# Side-chain replacements in a minibinder against CheX

The target is the chemotaxis protein CheX from Alicyclobacillus, possibly just one domain of it. The site is made mostly of β-strands and neighboring loops, and the binder is a 64-residue minibinder.

Target sequence: MEILSPMTELIDGIGNALGTVLPLPVSLGTPDVVDGAVYQPEMGVLVGVTGDFRGRIIIQASQSVFSSFGMNMYGMALEGDMLESFVGEIGNMIAGSTCTVISQKGLTLDITPPTVLVGHTKLSGFAHALKIPVDIDGVGELQVLLVLEEHLSQQ

Starting binder: MRLRILKGNFAPVRPGETDLDLLMESDEGEKEVFMLRYRAEDRYVTIVFDGERFEVDLEEARRH

Here is the predicted structure of the unmutated complex.
């Protein structure tokens, strides 16, 4: 098969973006559909998307996983407000890299400023989301949630 | 109970339609992100937080 579905291309793009932004080996697990997901992580970042895809990309992980990213990228353990700012920057970097990869496939993706989520946070306004587990070698696991137009509970 | 707006991210998606990610926090520290869509002429959006209805002024949300 020489042509991938737009969703497959987006997932591929996110995987490539993660591998570019994070200085560690990245492995994507099997995507799973979740119904009315309740977001309950220690930290996450939400980026809105428009263009050929419409919805949100959410990256979530434990505080220790995000702190480990900071240690691997900057050589220091980030905490508090600095960690929150870093999580926002990670969201920007991954979303921006995804936009670049997607443009090479002939598609257009625009992004919003990130919303950093700290502590127990519920997510509402959708019927389904696509959850992609991501293993980061030497660090742990993060989840990517895709809430796209076909998954929103209202138009 | 009282709610406050922590963040309102607005994304125009089509003429007359805007996506809104509305991050709310209760005075008990509970947080919820509402992924909403509204029409450009709307002034308010209604949300349900912890079983109670709230009316959120979109102009106020834009200031966050």
């Amino acid at each position: 098969m020489e042509i991938l579905s737009p969703m497959t291309e987006l997932i591929d793009g996110i995987g490539n973006a993660l591998g570019t932004v994070l200085p560690l080996p990245v492995s994507l697990g099997t995507p799973d559909v979740v119904d009315g997901a309740v977001y309950q992580p220690e930290m996450g970042v939400l980026v809105g998307v428009t263009g050929d895809f419409r919805g949100r990309i959410i990256i979530q992980a434990s505080q220790s996983v995000f702190s480990s990213f900071g240690m691997n990228m900057y050589g220091m353990a980030l905490e508090g407000d600095m960690l929150e700012s870093f999580v926002g920057e990670i969201g920007n970097m991954i979303a921006g890299s995804t936009c670049t990869v997607i443009s090479q496939k002939g598609l257009t993706l625009d992004i919003t400023p990130p919303t950093v989520l700290v502590g127990h946070t519920k997510l509402s306004g959708f019927a389904h989301a696509l959850k992609i587990p991501v293993d980061i070698d030497g660090v742990g696991e993060l989840q990517v949630l895709l809430v796209l137009e076909e998954h929103l509970s209202q138009q | 109970m009282r709610l406050r707006i922590l963040k309102g991210n607005f994304a125009p998606v089509r003429p007359g339609e805007t996506d809104l990610d509305l991050l709310m926090e209760s005075d008990e520290g509970e947080k919820e992100v509402f992924m909403l869509r509204y029409r450009a002429e709307d002034r308010y959006v209604t949300i349900v937080f912890d079983g109670e209805r709230f009316e959120v002024d979109l102009e106020e949300a834009r200031r966050h």

All structures and binding outcomes here are computed, with no measurements behind them.

In the starting model, the binder's third strand pairs with the target backbone at Lys122 and Ser124. Its second strand faces target Arg54, Arg56 and Leu117, and its first reaches target Thr115. Each mutant is compared with the baseline, meaning the best design so far. Replacements are always in the binder.

## Glu17→Met and Leu23→Lys

Given Glu17→Met and Leu23→Lys, the binder will likely bind much worse. Both sit in the second strand, where Glu17 only grazes target Arg54 and Leu23 rests against target Leu117. The mutant cannot be placed reliably on the target. A charge beside that leucine is a plausible cause, but the paired replacements cannot be separated.

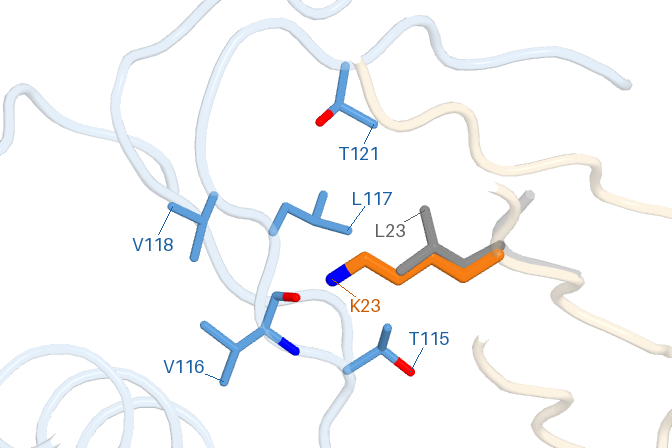
Leu23→Lys overlaid on the baseline pose near target Thr115 and Leu117, with the old side chain gray, the new one orange and target residues blue. These views use one predicted model apiece and draw its polar contacts as dashes; the text goes by what most predictions agree on, which may be fewer bonds.

## Glu32→Ala

Introduced into the baseline, Glu32→Ala produces essentially no change in predicted binding. This third-strand glutamate lies against target Lys122 and hydrogen-bonds to target Ser124. Alanine keeps the Lys122 contact and gives up the hydrogen bond, while other contacts shift along the interface. The bond therefore looks dispensable, but with no gain the baseline keeps Glu32.

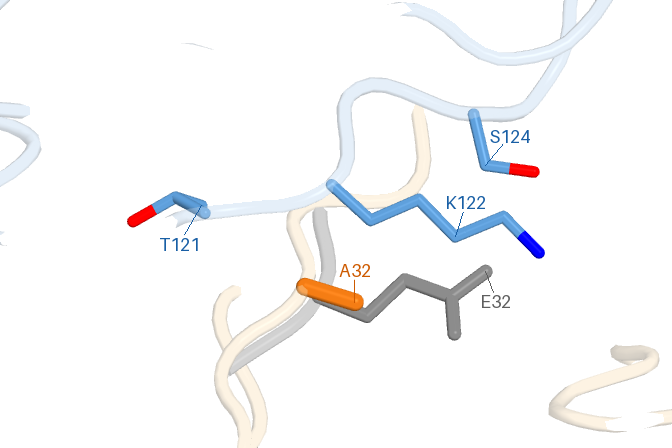
Glu32→Ala beside target Thr121, Lys122 and Ser124.

## Met35→Gln

The prediction for Met35→Gln is strongly affinity-reducing. From the third strand, Met35 nestles against target Arg56, Phe126 and Val147, and its backbone hydrogen-bonds to target Ser124. With glutamine, no dependable binding geometry emerges. The two side chains are similar in length, so the likely problem is a polar amide in largely nonpolar surroundings.

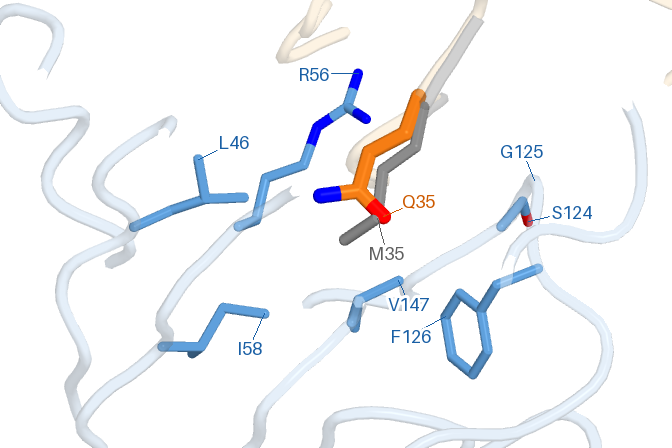
Met35→Gln overlaid on the baseline pose, among target Leu46, Arg56, Phe126 and Val147.

## Glu32→Asp

Comparing Glu32→Asp with the baseline, the predicted advantage goes to the baseline. Aspartate keeps the charge beside target Lys122 and Ser124, yet the modelled complex becomes uncertain. Since alanine is tolerated, losing the Ser124 hydrogen bond is an inadequate explanation. Aspartate is a poor strand former and holds its charge close to the backbone, which may disturb the pairing.

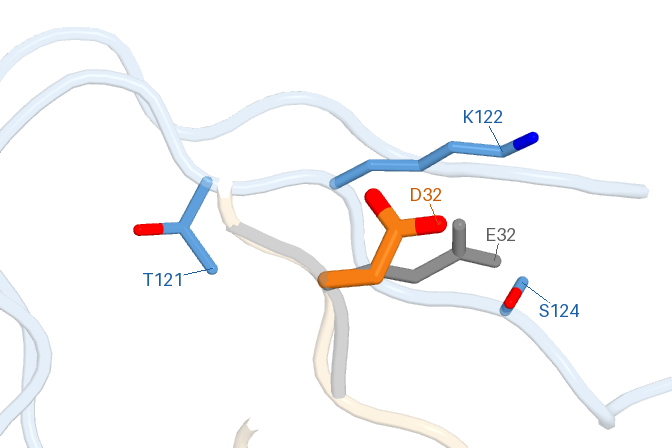
Glu32→Asp next to target Thr121, Lys122 and Ser124.

## Phe34→His

Phe34→His is a large loss for predicted binding. Phe34 only brushes target Ser124, and the mutant has no well-defined placement, so direct contacts explain little. The phenyl ring might support the binder's own third strand in a way the more polar imidazole cannot.

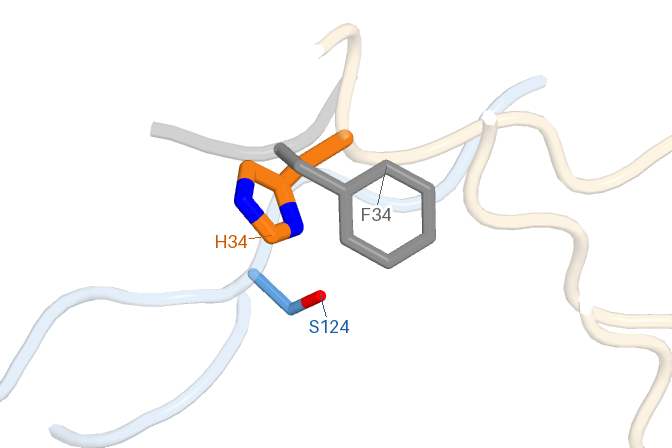
Phe34→His near target Ser124.

## Glu32→Asp and Arg37→Gln

With Glu32→Asp and Arg37→Gln together, the binder is expected to bind worse. Arg37, in the third strand, sits near the like charge of target Arg54, so a neutral glutamine could in principle relieve repulsion. The complex is again unresolved, however. Asp32 is already unfavorable alone, leaving glutamine's own effect unknown.

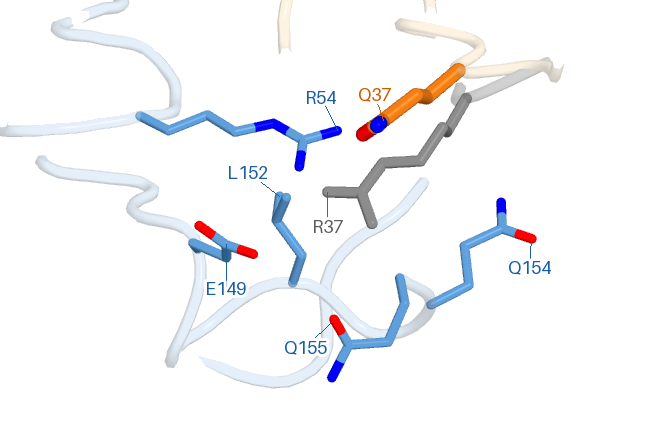
Arg37→Gln overlaid on the baseline pose, near target Arg54, Glu149 and Leu152.

## Asp21→Lys and Met35→Phe

Together, Asp21→Lys and Met35→Phe produce a large loss in computed binding. Asp21, in the second strand, touches target Leu46 and forms a salt bridge with target Arg56. Lysine would put a positive charge beside that arginine, while phenylalanine adds bulk in the neighboring Met35 site. No trustworthy pose results. Charge reversal is a reasonable suspect, though this pair alone cannot assign blame.

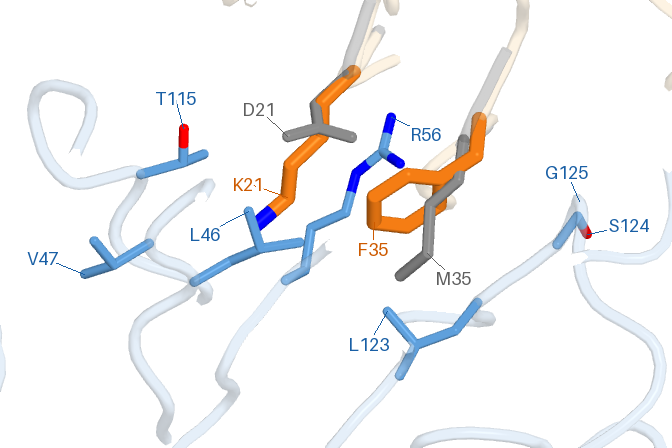
Asp21→Lys and Met35→Phe overlaid on the baseline pose, around target Leu46, Arg56 and Ser124.

## Met35→Glu

Met35→Glu is predicted to reduce affinity. Glutamate might seem a good partner for target Arg56, but methionine also contacts target Phe126 and Val147, and the mutant finds no convincing fit. As with glutamine, shielding a polar group from water probably costs more than this site repays.

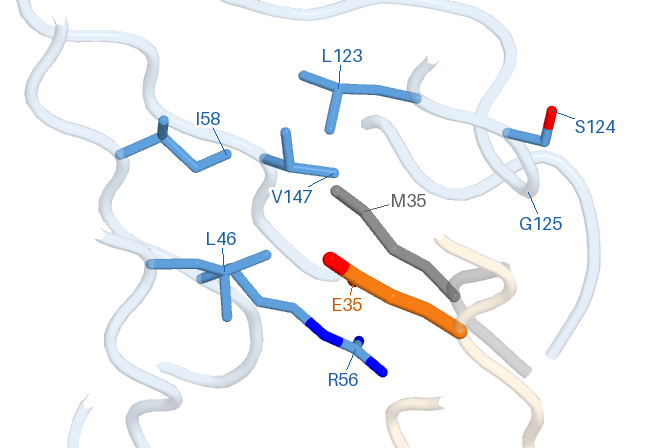
Met35→Glu overlaid on the baseline pose, by target Leu46, Arg56 and Val147.

## Asp21→Gln

Between Asp21→Gln and the baseline, predicted binding favors the baseline by a wide margin. Glutamine is longer and uncharged, so it cannot preserve the salt bridge to target Arg56, and the binder's position becomes uncertain. Both replacements tried here remove the negative charge, which suggests that the carboxylate is an anchor.

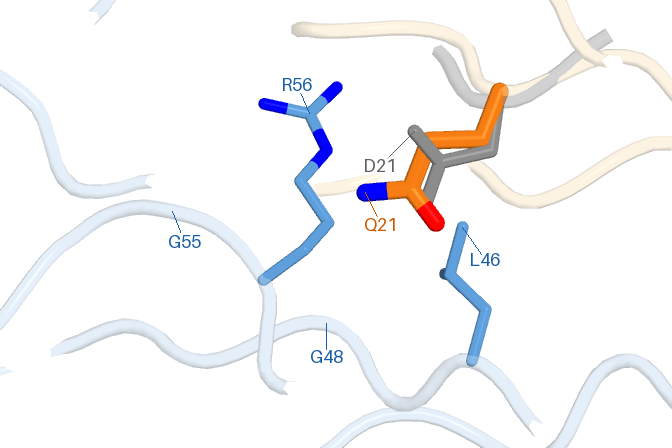
Asp21→Gln overlaid on the baseline pose, facing target Leu46 and Arg56.

## Met35→Gln and Arg37→Tyr

Met35→Gln with Arg37→Tyr is a loss for predicted binding. The pair removes both methionine's nonpolar contacts and the positive charge near target Arg54. The drop is smaller than with Gln35 alone, but neither mutant gives a reliable complex, so I would not read this as evidence of a useful tyrosine contact.

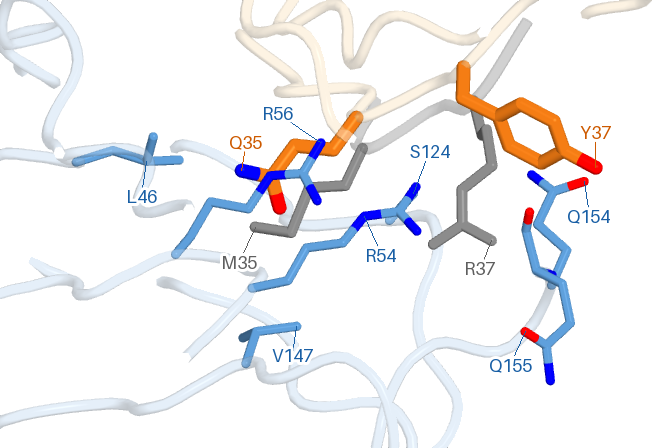
Met35→Gln and Arg37→Tyr overlaid on the baseline pose, near target Leu46, Arg54, Arg56 and Val147.

## Arg37→Tyr

If the binder receives only Arg37→Tyr, it will likely bind worse. Tyrosine removes the apparent repulsion with target Arg54, yet the model no longer settles on a pose. The baseline contacts do not explain this. Nearby like charges are evidently not sufficient grounds for replacing a residue.

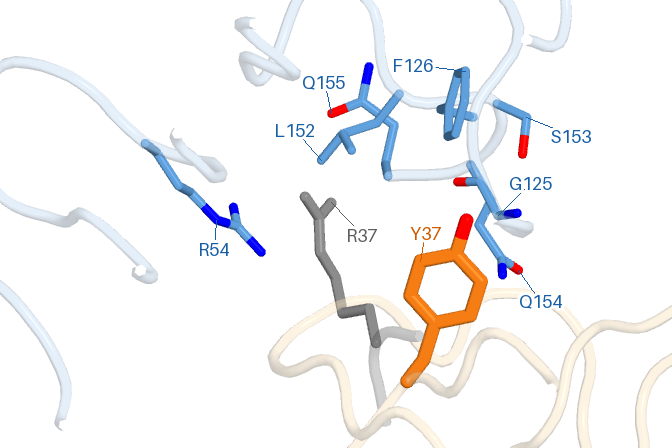
Arg37→Tyr overlaid on the baseline pose, near target Arg54, Phe126 and Leu152.

## Met35→Phe

Introduced alone, Met35→Phe produces a large gain in predicted binding. Phenylalanine retains the contacts with target Arg56, Phe126 and Val147 and the backbone hydrogen bond to target Ser124, and it also reaches target Leu46 and Gly125. A rigid, nonpolar ring seems to fill this site more completely than methionine.

Nearby, binder Asp19 and Asp21 pack less against target Arg56 but keep their salt bridges to it. Asp19 now leans on target Arg54, and Asp21 gains a salt bridge there. The result also points to Lys21 as the liability in the earlier pair. Phe35 joins the baseline.

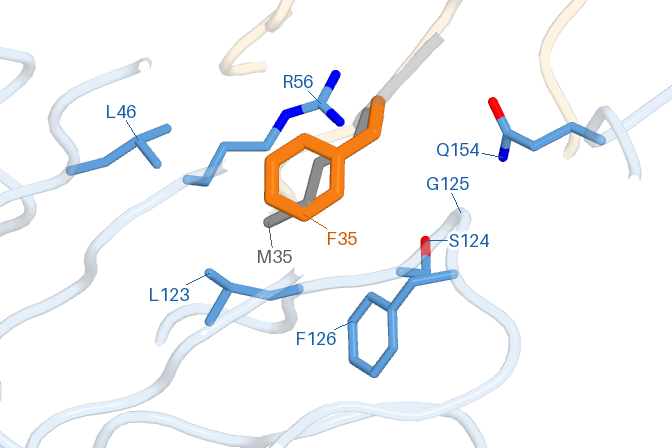
Met35→Phe among target Leu46, Arg56, Gly125 and Phe126.

## Pro15→Asp

The computed verdict on Pro15→Asp is affinity-reducing. Position 15 is in a binder loop, and neither residue makes lasting contact with the target, so the interface offers no direct explanation. Proline may help hold the loop in shape ahead of the second strand.

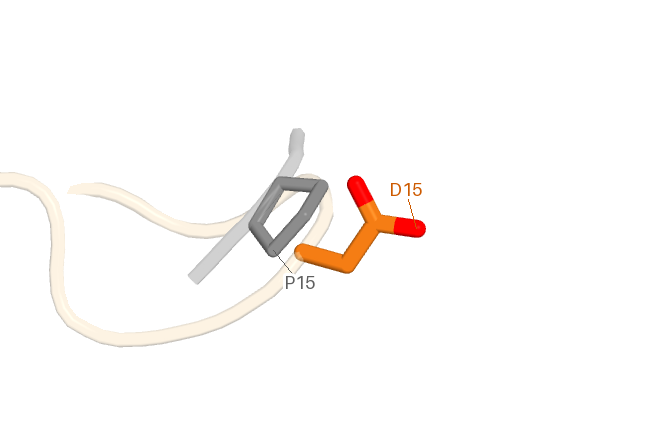
Pro15→Asp, with no target residue close enough to be drawn.

## Ala11→Phe

Ala11→Phe versus the baseline comes out in the baseline's favor for predicted binding. In the first strand, alanine lightly touches target Thr50, Arg54 and Thr112, whereas phenylalanine presses against target Gly48, Thr50 and Thr112. Binder Val13 gains contact with target Arg54, and binder Asp21 packs against target Arg56 again but loses its Arg54 salt bridge. The added bulk may disturb the charge network by more than the new packing is worth.

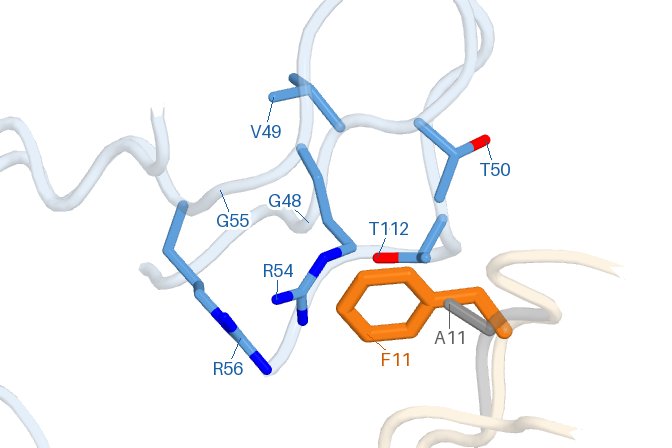
Ala11→Phe beside target Gly48, Thr50, Arg54 and Thr112.

## Thr18→Arg and Ile47→Val

Thr18→Arg with Ile47→Val is a gain for predicted binding. These positions, in the second and fourth strands, have no persistent target contact before or after. Elsewhere, binder Leu23 picks up target Thr115, while binder Asp21 loses target Leu46 and binder Phe35 loses target Val147. Those shifts do not clearly explain the gain, which may be an indirect effect on the binder's sheet. Neither replacement can be credited alone, and both enter the baseline.

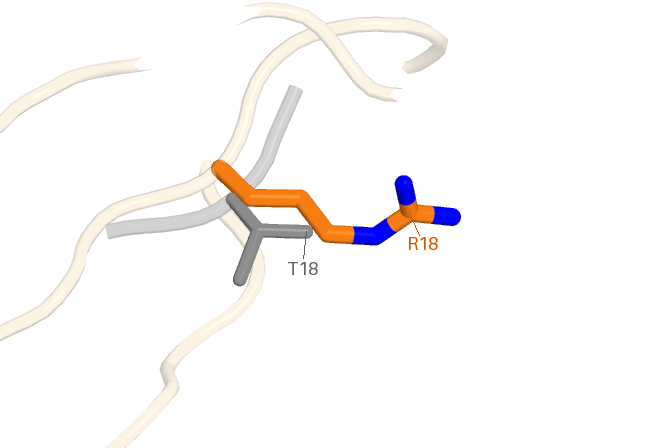
Thr18→Arg, with no target residue near enough to show.

## Phe34→His

If this baseline is given Phe34→His, it will likely bind much worse. Phe34 still only skims target Ser124, and histidine again leaves the complex poorly defined. The same result in both backgrounds fits a structural role for the phenyl ring, without proving one.

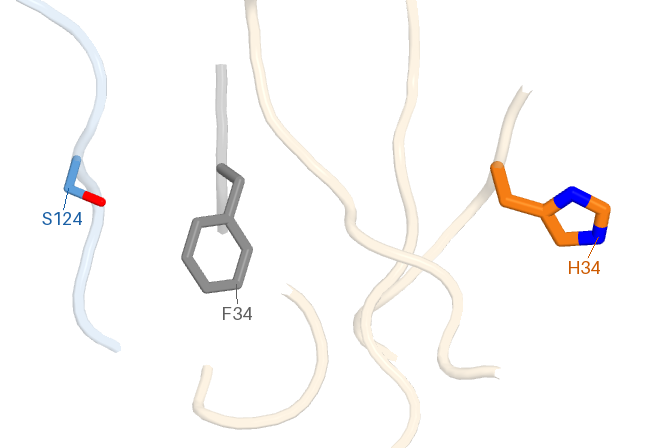
Phe34→His overlaid on the baseline pose, near target Ser124.

## What CheX wants from a binder

The best design carries Thr18→Arg, Met35→Phe and Ile47→Val. It is predicted to bind far better than the starting binder, and its interface is modelled with confidence.

Final binder: MRLRILKGNFAPVRPGERDLDLLMESDEGEKEVFFLRYRAEDRYVTVVFDGERFEVDLEEARRH

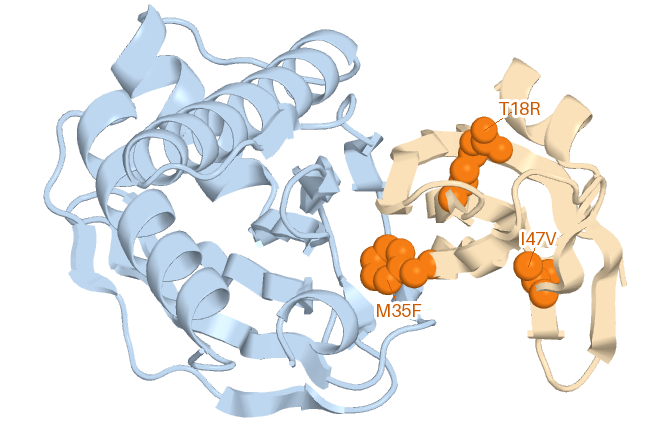
The final complex, with the target pale blue, the binder pale orange and side chains that differ from the start shown as orange spheres.

The predictions favor a binder strand that extends the target's sheet, with binder Lys31, Val33 and Phe35 making backbone hydrogen bonds to target Lys122 and Ser124. Position 35 does best with a large nonpolar ring against target Leu46, Arg56, Gly125 and Phe126. Glutamine and glutamate suit it poorly.

Next to that ring, target Arg54 and Arg56 call for acidic partners, supplied by binder Asp19 and Asp21. The evidence is strongest for Asp21, since Asp19 is never varied. Binder Arg37 also seems worth keeping, and in the final model it forms a salt bridge with target Glu149. Binder Leu23 covers target Thr115 and Leu117, while binder Lys7 and Asn9 also engage Thr115, though none of these is tested alone.

Position 32 accepts glutamate or alanine, but aspartate is disfavored. The predictions also argue against a bulky ring at 11, aspartate in place of Pro15 and histidine in place of Phe34, even though the original residues there make little or no contact with CheX.